# Mutating a minibinder against a bacterial plasmid stabilization protein

A phenylalanine on a strand of the target, a bacterial plasmid stabilization system protein, meets the starting 94-residue minibinder in two ways: its backbone pairs with a binder strand, and its ring lies against a binder helix.

Target: MVKAAIEFKPKVIKDLQKIPVNDRECIINKIEAMQDDLQGDVKRLTNFTPEYRLRVGDYRVLFELAEQTIIIYRVKHRSKAYE

Starting design: DDEETAGLSPGAKRRYRAYRALLRKLAREANRDPDGGVRLIKARGDADEPPSVIIEPPSDKSTAKQTLRILEEAHAIYALPDEELYAAYREALQ

All structures and binding changes here are computed, not measured in the laboratory. Each candidate is made from and compared with the reference, the best design so far. Residues belong to the binder unless assigned to the target.

## Gly36Arg/Thr67Met/Tyr89Gln/Glu91Ala

Of these residues, only helical Thr67 steadily engages the target, touching its Phe8 and Ile28 and hydrogen-bonding to its Glu32. With these mutations, predicted affinity decreases. Met67 lies against target Ile28 and Glu32 without the hydrogen bond or Phe8 contact, while Pro57 and Leu71 lose some packing. These losses may contribute, but no mutation is isolated.

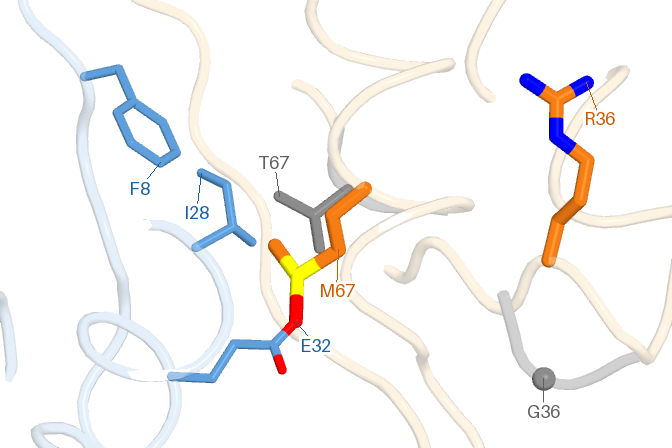
Thr67Met and Gly36Arg (old side chains gray, new orange) with target Phe8, Ile28 and Glu32 (blue). Dashes in these pictures mark polar contacts in a single prediction; a bond that most other predictions lack is treated as absent in the text.

## Arg44His/Pro50Val

These loop mutations replace Arg44, which forms a salt bridge with target Glu7, and Pro50, which rests on target Pro10. The variant is expected to bind far more weakly than the reference. It has no reliable placement, perhaps because the shorter, mostly neutral histidine cannot sustain the charge pair.

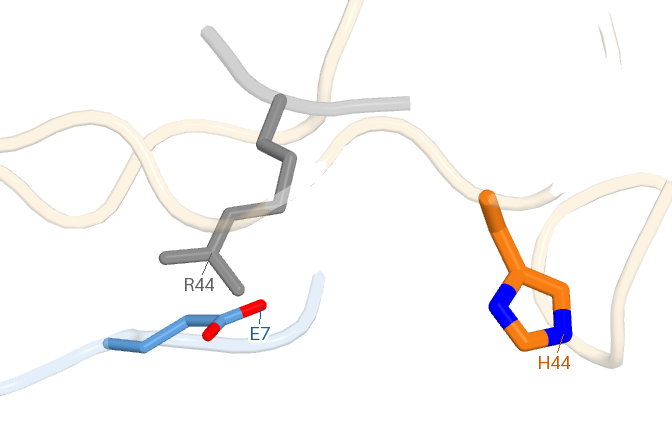
Arg44His overlaid on the reference pose, with target Glu7.

## Glu56Thr/Thr67Met

Loop residue Glu56 grazes target Ala5 and Gln35, while Thr67 spans target Phe8, Ile28 and Glu32. The sequence containing both mutations is predicted to bind far more loosely. Its pose is uncertain, leaving no contacts to explain the drop.

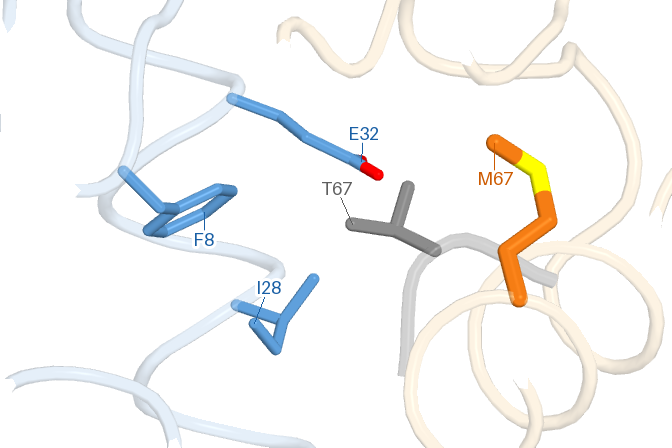
Thr67Met with target Phe8, Ile28 and Glu32.

## Arg44Phe/Ser52Arg

Arg44 and Ser52, a loop residue just before the binder strand, both make polar contacts with target Glu7. With these mutations in place, modelled binding falls sharply. No dependable complex emerges. Phenylalanine cannot form a salt bridge, and arginine may be too long for the serine's position.

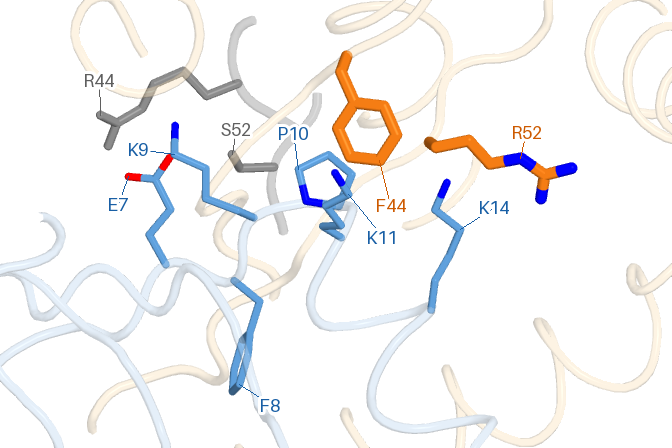
Ser52Arg and Arg44Phe overlaid on the reference pose, with target Glu7 through Lys11 and Lys14.

## Glu56Asp/Ala64Gln

Glu56 is peripheral, whereas helical Ala64 sits against target Ile28 and Asn29. After these mutations, affinity is expected to decrease greatly. The binder cannot be placed with confidence; glutamine may crowd the spot where the two helices meet.

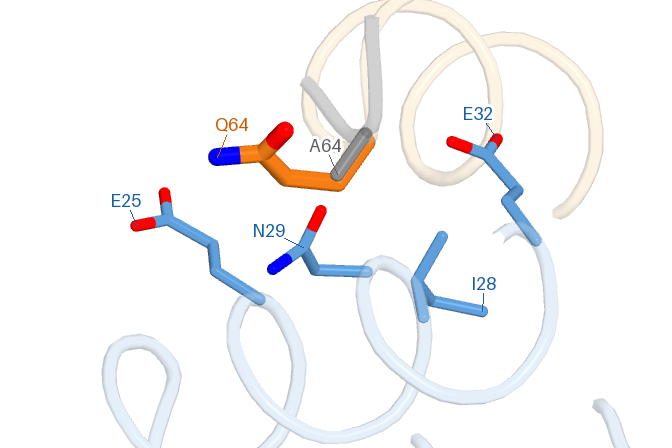
Ala64Gln with target Glu25, Ile28, Asn29 and Glu32.

## Ser62Tyr/Thr67Leu

Loop residue Ser62 brushes target Glu32, the hydrogen-bond partner of Thr67. The variant shows predicted binding on par with the reference. Tyr62 remains marginal, Leu67 contacts target Ile28 and Glu32, and Ser59 gains a hydrogen bond to target Gln35, possibly offsetting the one lost. The starting design remains the reference.

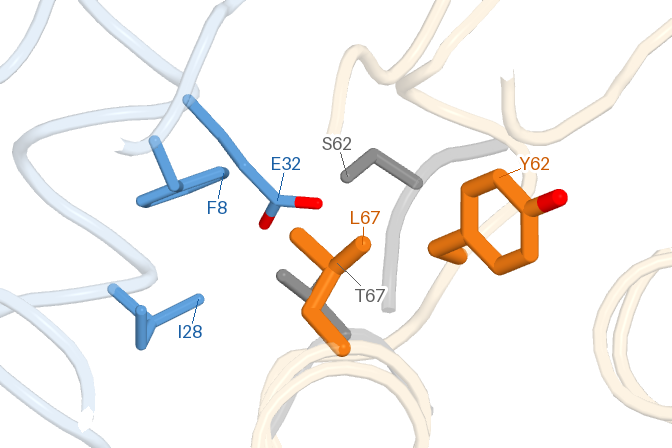
Thr67Leu and Ser62Tyr with target Phe8, Ile28 and Glu32.

## Glu4Asp/Ile54Val/Leu71His/Glu72Leu

Glu4 has no steady partner, and strand residue Ile54 touches target Glu7. On the helix, Leu71 covers target Phe8 and Ile13, and Glu72 pairs with target Arg24. The mutated sequence is computed to bind much less tightly. Its placement is unresolved, plausibly because a polar ring enters a hydrophobic patch while a salt bridge is removed.

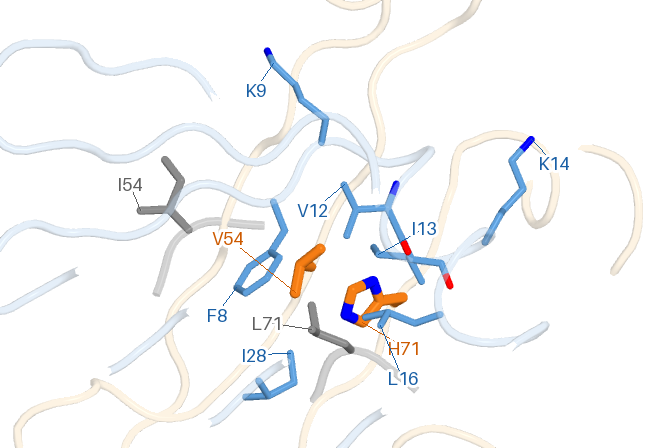
Leu71His and Ile54Val overlaid on the reference pose, with target residues including Phe8 and Ile13.

## Glu4Tyr/Ala64Leu

Glu4 lies in a loop without lasting target contact, while Ala64 faces target Ile28 and Asn29. With both replaced, predicted binding falls steeply. No trustworthy pose results. Leucine and glutamine differ in polarity, so their shared bulk is a plausible problem at position 64, although neither is tested alone.

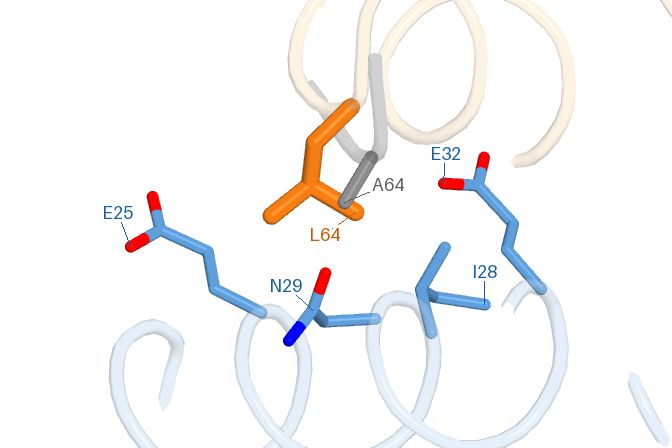
Ala64Leu with target Glu25, Ile28, Asn29 and Glu32.

## Pro51Phe/Thr67Phe

Loop residue Pro51 skims target Pro10, and Thr67 contacts target Phe8, Ile28 and Glu32. When both become phenylalanine, computed affinity decreases greatly. The bound arrangement is unclear. A rigid ring may fit poorly at position 67, or losing proline may loosen the loop.

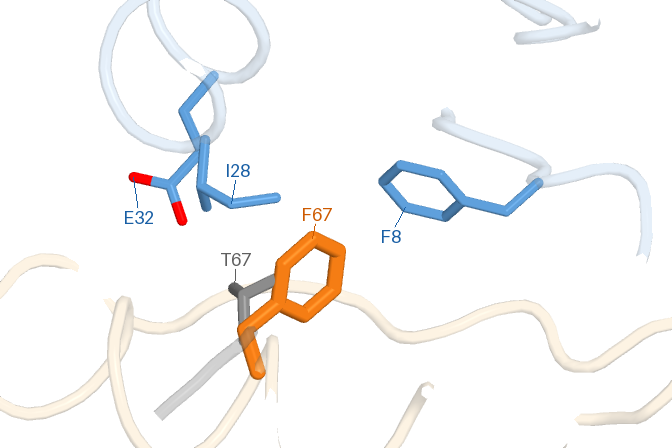
Thr67Phe with target Phe8, Ile28 and Glu32.

## Ser52Thr/Thr67Met

Ser52 and Thr67 hydrogen-bond to target Glu7 and Glu32, respectively. This variant is predicted to show much weaker binding than the reference. It lacks a convincing pose. Threonine keeps a hydroxyl at position 52, but its extra methyl group might disturb the approach to the target strand.

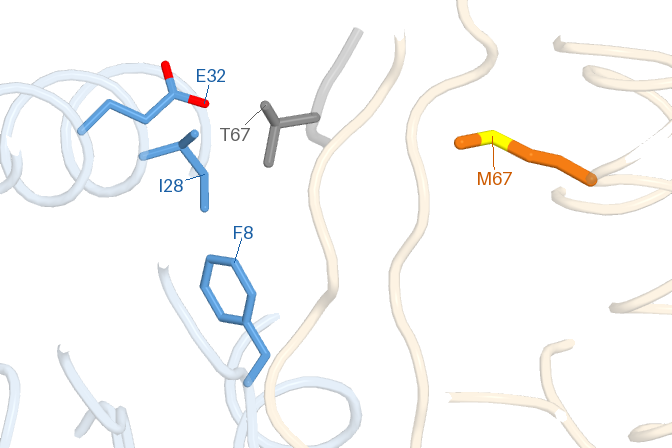
Thr67Met overlaid on the reference pose, with target Phe8, Ile28 and Glu32.

## Leu71Phe/His75Tyr

Leu71 touches target Phe8 and Ile13; one helical turn along, His75 meets target Ile13, Lys14 and Gln17. The sequence containing these mutations is expected to bind more loosely. Phe71 adds target Val12, while Tyr75 keeps target Ile13 but exchanges Lys14 and Gln17 for Pro10. Leaving those polar neighbours may cost more than the added packing returns.

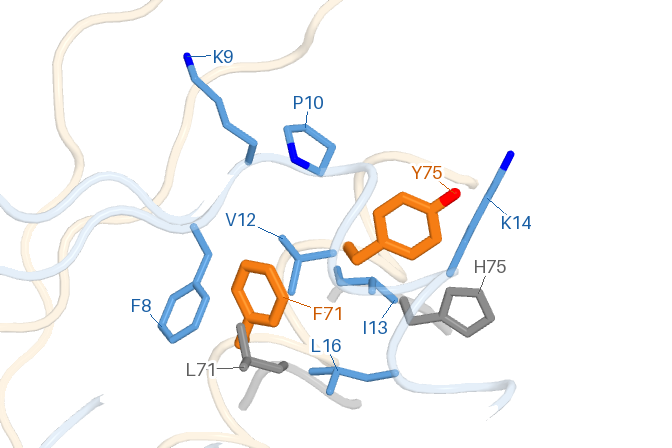
Leu71Phe and His75Tyr with target residues including Phe8, Pro10, Val12 and Ile13.

## Lys42Arg/Glu56Gln

Loop residue Lys42 has no stable target contact, and Glu56 only grazes target Ala5 and Gln35. With these mutations in place, predicted binding rises greatly, and this candidate becomes the reference.

Arg42 still has no steady partner, and Gln56 merely brushes target Ala5. The gains appear elsewhere: Val53 reaches target Ile13, and Tyr78 settles against target Pro10 and Ile13. Removing the charge at position 56 may help the binder seat, but the contacts do not reveal which mutation is responsible.

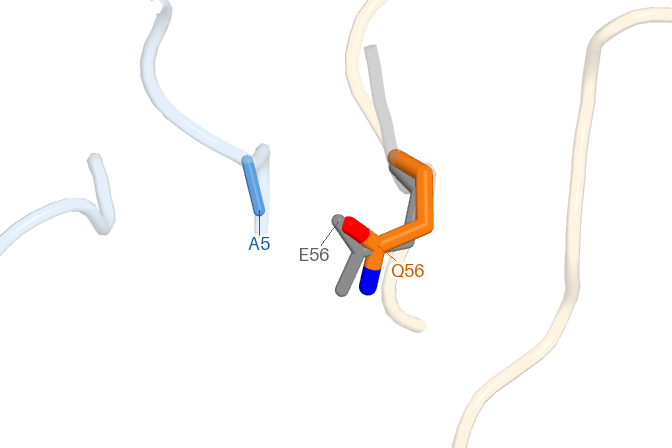
Glu56Gln with target Ala5.

## Pro50Met/Ser52Tyr/Ile55Val/Gln56Arg

Pro50 and Ser52 engage target Pro10 and Glu7, respectively, strand residue Ile55 pairs with the backbone of target Ile6, and Gln56 skims target Ala5. Following these mutations, affinity is predicted to decrease sharply. No pose is well supported. Valine can retain backbone bonds, so crowding by Tyr52 is one plausible cause among several.

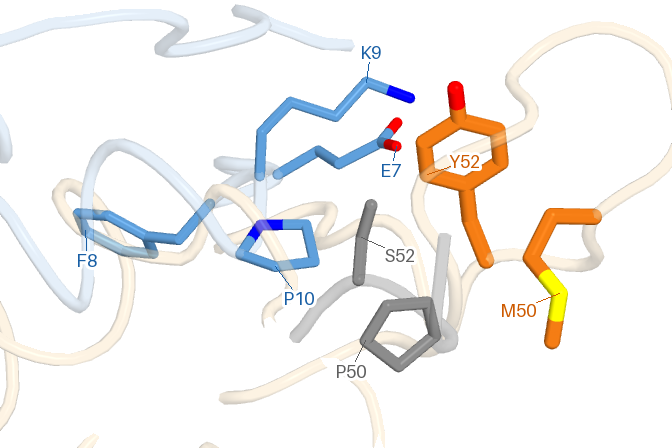
Ser52Tyr and Pro50Met overlaid on the reference pose, with target Glu7 through Pro10.

## Gln56Thr/Thr63Ile/Thr67Met/Leu80Met

In the loops, Gln56 lightly touches target Ala5, Thr63 grazes target Glu32, and Leu80 has no steady partner. Thr67 hydrogen-bonds to that same glutamate. The variant is expected to bind more strongly than the reference, and it is carried forward.

Met67 lies against target Ile28 and Glu32, and the glutamate now accepts hydrogen bonds from Ser62 and the Ile63 backbone. Thr56 stays marginal and Met80 makes no lasting contact. The new bonds may compensate for the lost Thr67 hydroxyl. The Thr56/Met67 pair fares very poorly in the starting design, so its effect appears to depend on the accompanying mutations.

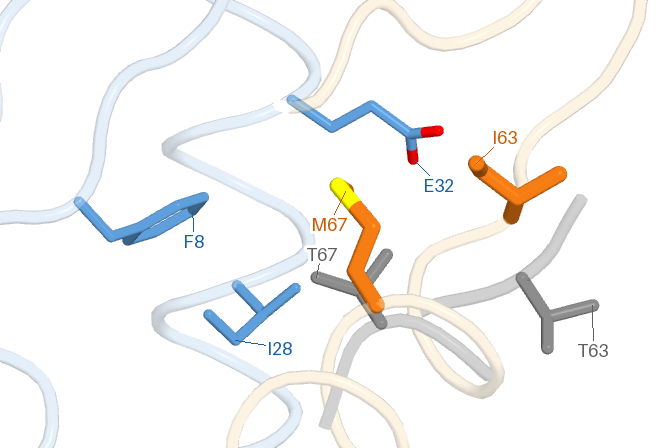
Thr67Met and Thr63Ile with target Phe8, Ile28 and Glu32.

## Ser52His/Ile55Val/Ser62Arg/His75Trp

Ser52, the Ile55 backbone and Ser62 hydrogen-bond to target Glu7, Ile6 and Glu32, respectively, and His75 rests against target Lys14 and Gln17. The mutated sequence is modelled as binding far more loosely. Its position on the target is uncertain. Replacing both serines with bulky residues may disrupt the bonds to both glutamates.

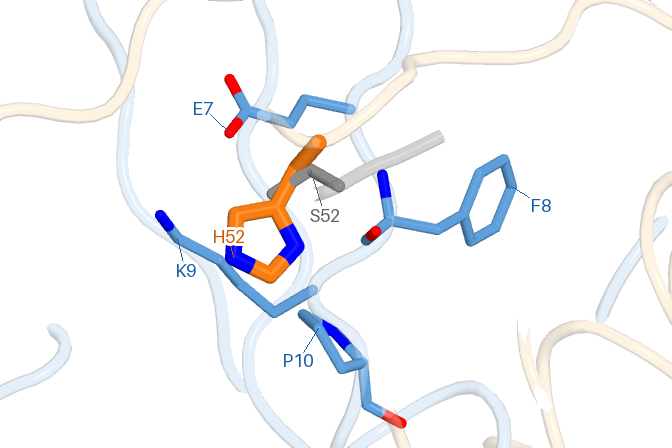
Ser52His overlaid on the reference pose, with target Glu7 through Pro10.

## Ser52Ile/Ala74Val

Ser52 bonds to target Glu7, while helical Ala74 just reaches target Ile13. With both mutations in place, computed binding falls steeply. No reliable complex is found. Isoleucine adds bulk and removes the hydroxyl, which fits a preference for serine, though Val74 may also contribute.

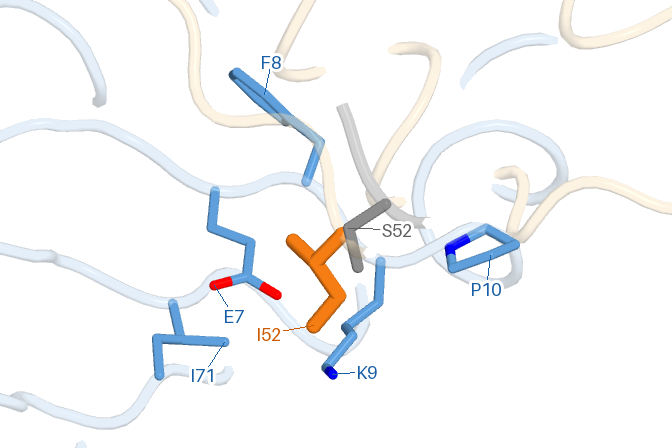
Ser52Ile overlaid on the reference pose, with target Glu7 through Pro10 and Ile71.

## Lys42Arg/Glu56Thr/Thr63Ile/Thr67Met/Leu80Met

The best design overall carries these mutations relative to the start and is predicted to bind far better, with a confidently modelled interface.

Final design: DDEETAGLSPGAKRRYRAYRALLRKLAREANRDPDGGVRLIRARGDADEPPSVIITPPSDKSIAKQMLRILEEAHAIYAMPDEELYAAYREALQ

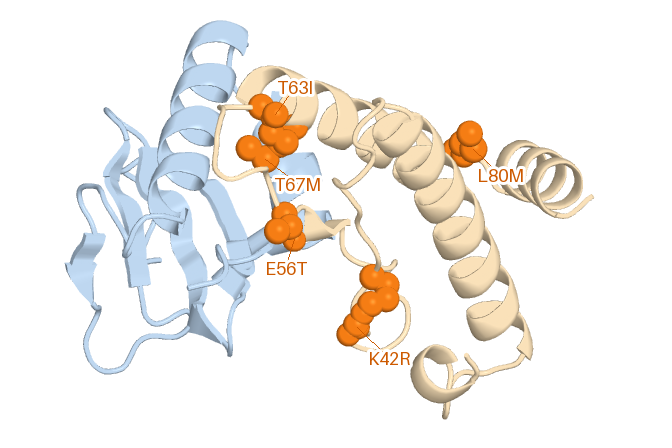
The final complex, with the target pale blue, the binder pale orange and side chains that differ from the start as orange spheres.

The predictions favor a binder strand whose Val53 and Ile55 backbones pair with target Phe8 and Ile6, preceded by a small hydrogen-bond donor, Ser52, for target Glu7. Hydrophobic and aromatic side chains (Pro50, Val53, Leu71 and Tyr78) cover the patch formed by target Phe8, Pro10 and Ile13.

Along the binder helix, they favor small Ala64 beside target Asn29, aliphatic Leu68 against target Arg24 and Glu25, acidic Glu72 opposite target Arg24, and His75 beside target Lys14 and Gln17. Flexible Met67 suits target Ile28 in the design where the preceding loop supplies hydrogen bonds to target Glu32. Both improved designs have Arg42 and a neutral polar residue at position 56.

Because mutations always come in groups, the cautions are inferences: the predictions disfavor enlarging Ser52 or Ala64, placing aromatic rings at positions 67 or 71, enlarging the ring at 75, and removing polar partners of the target's charged residues without replacing them.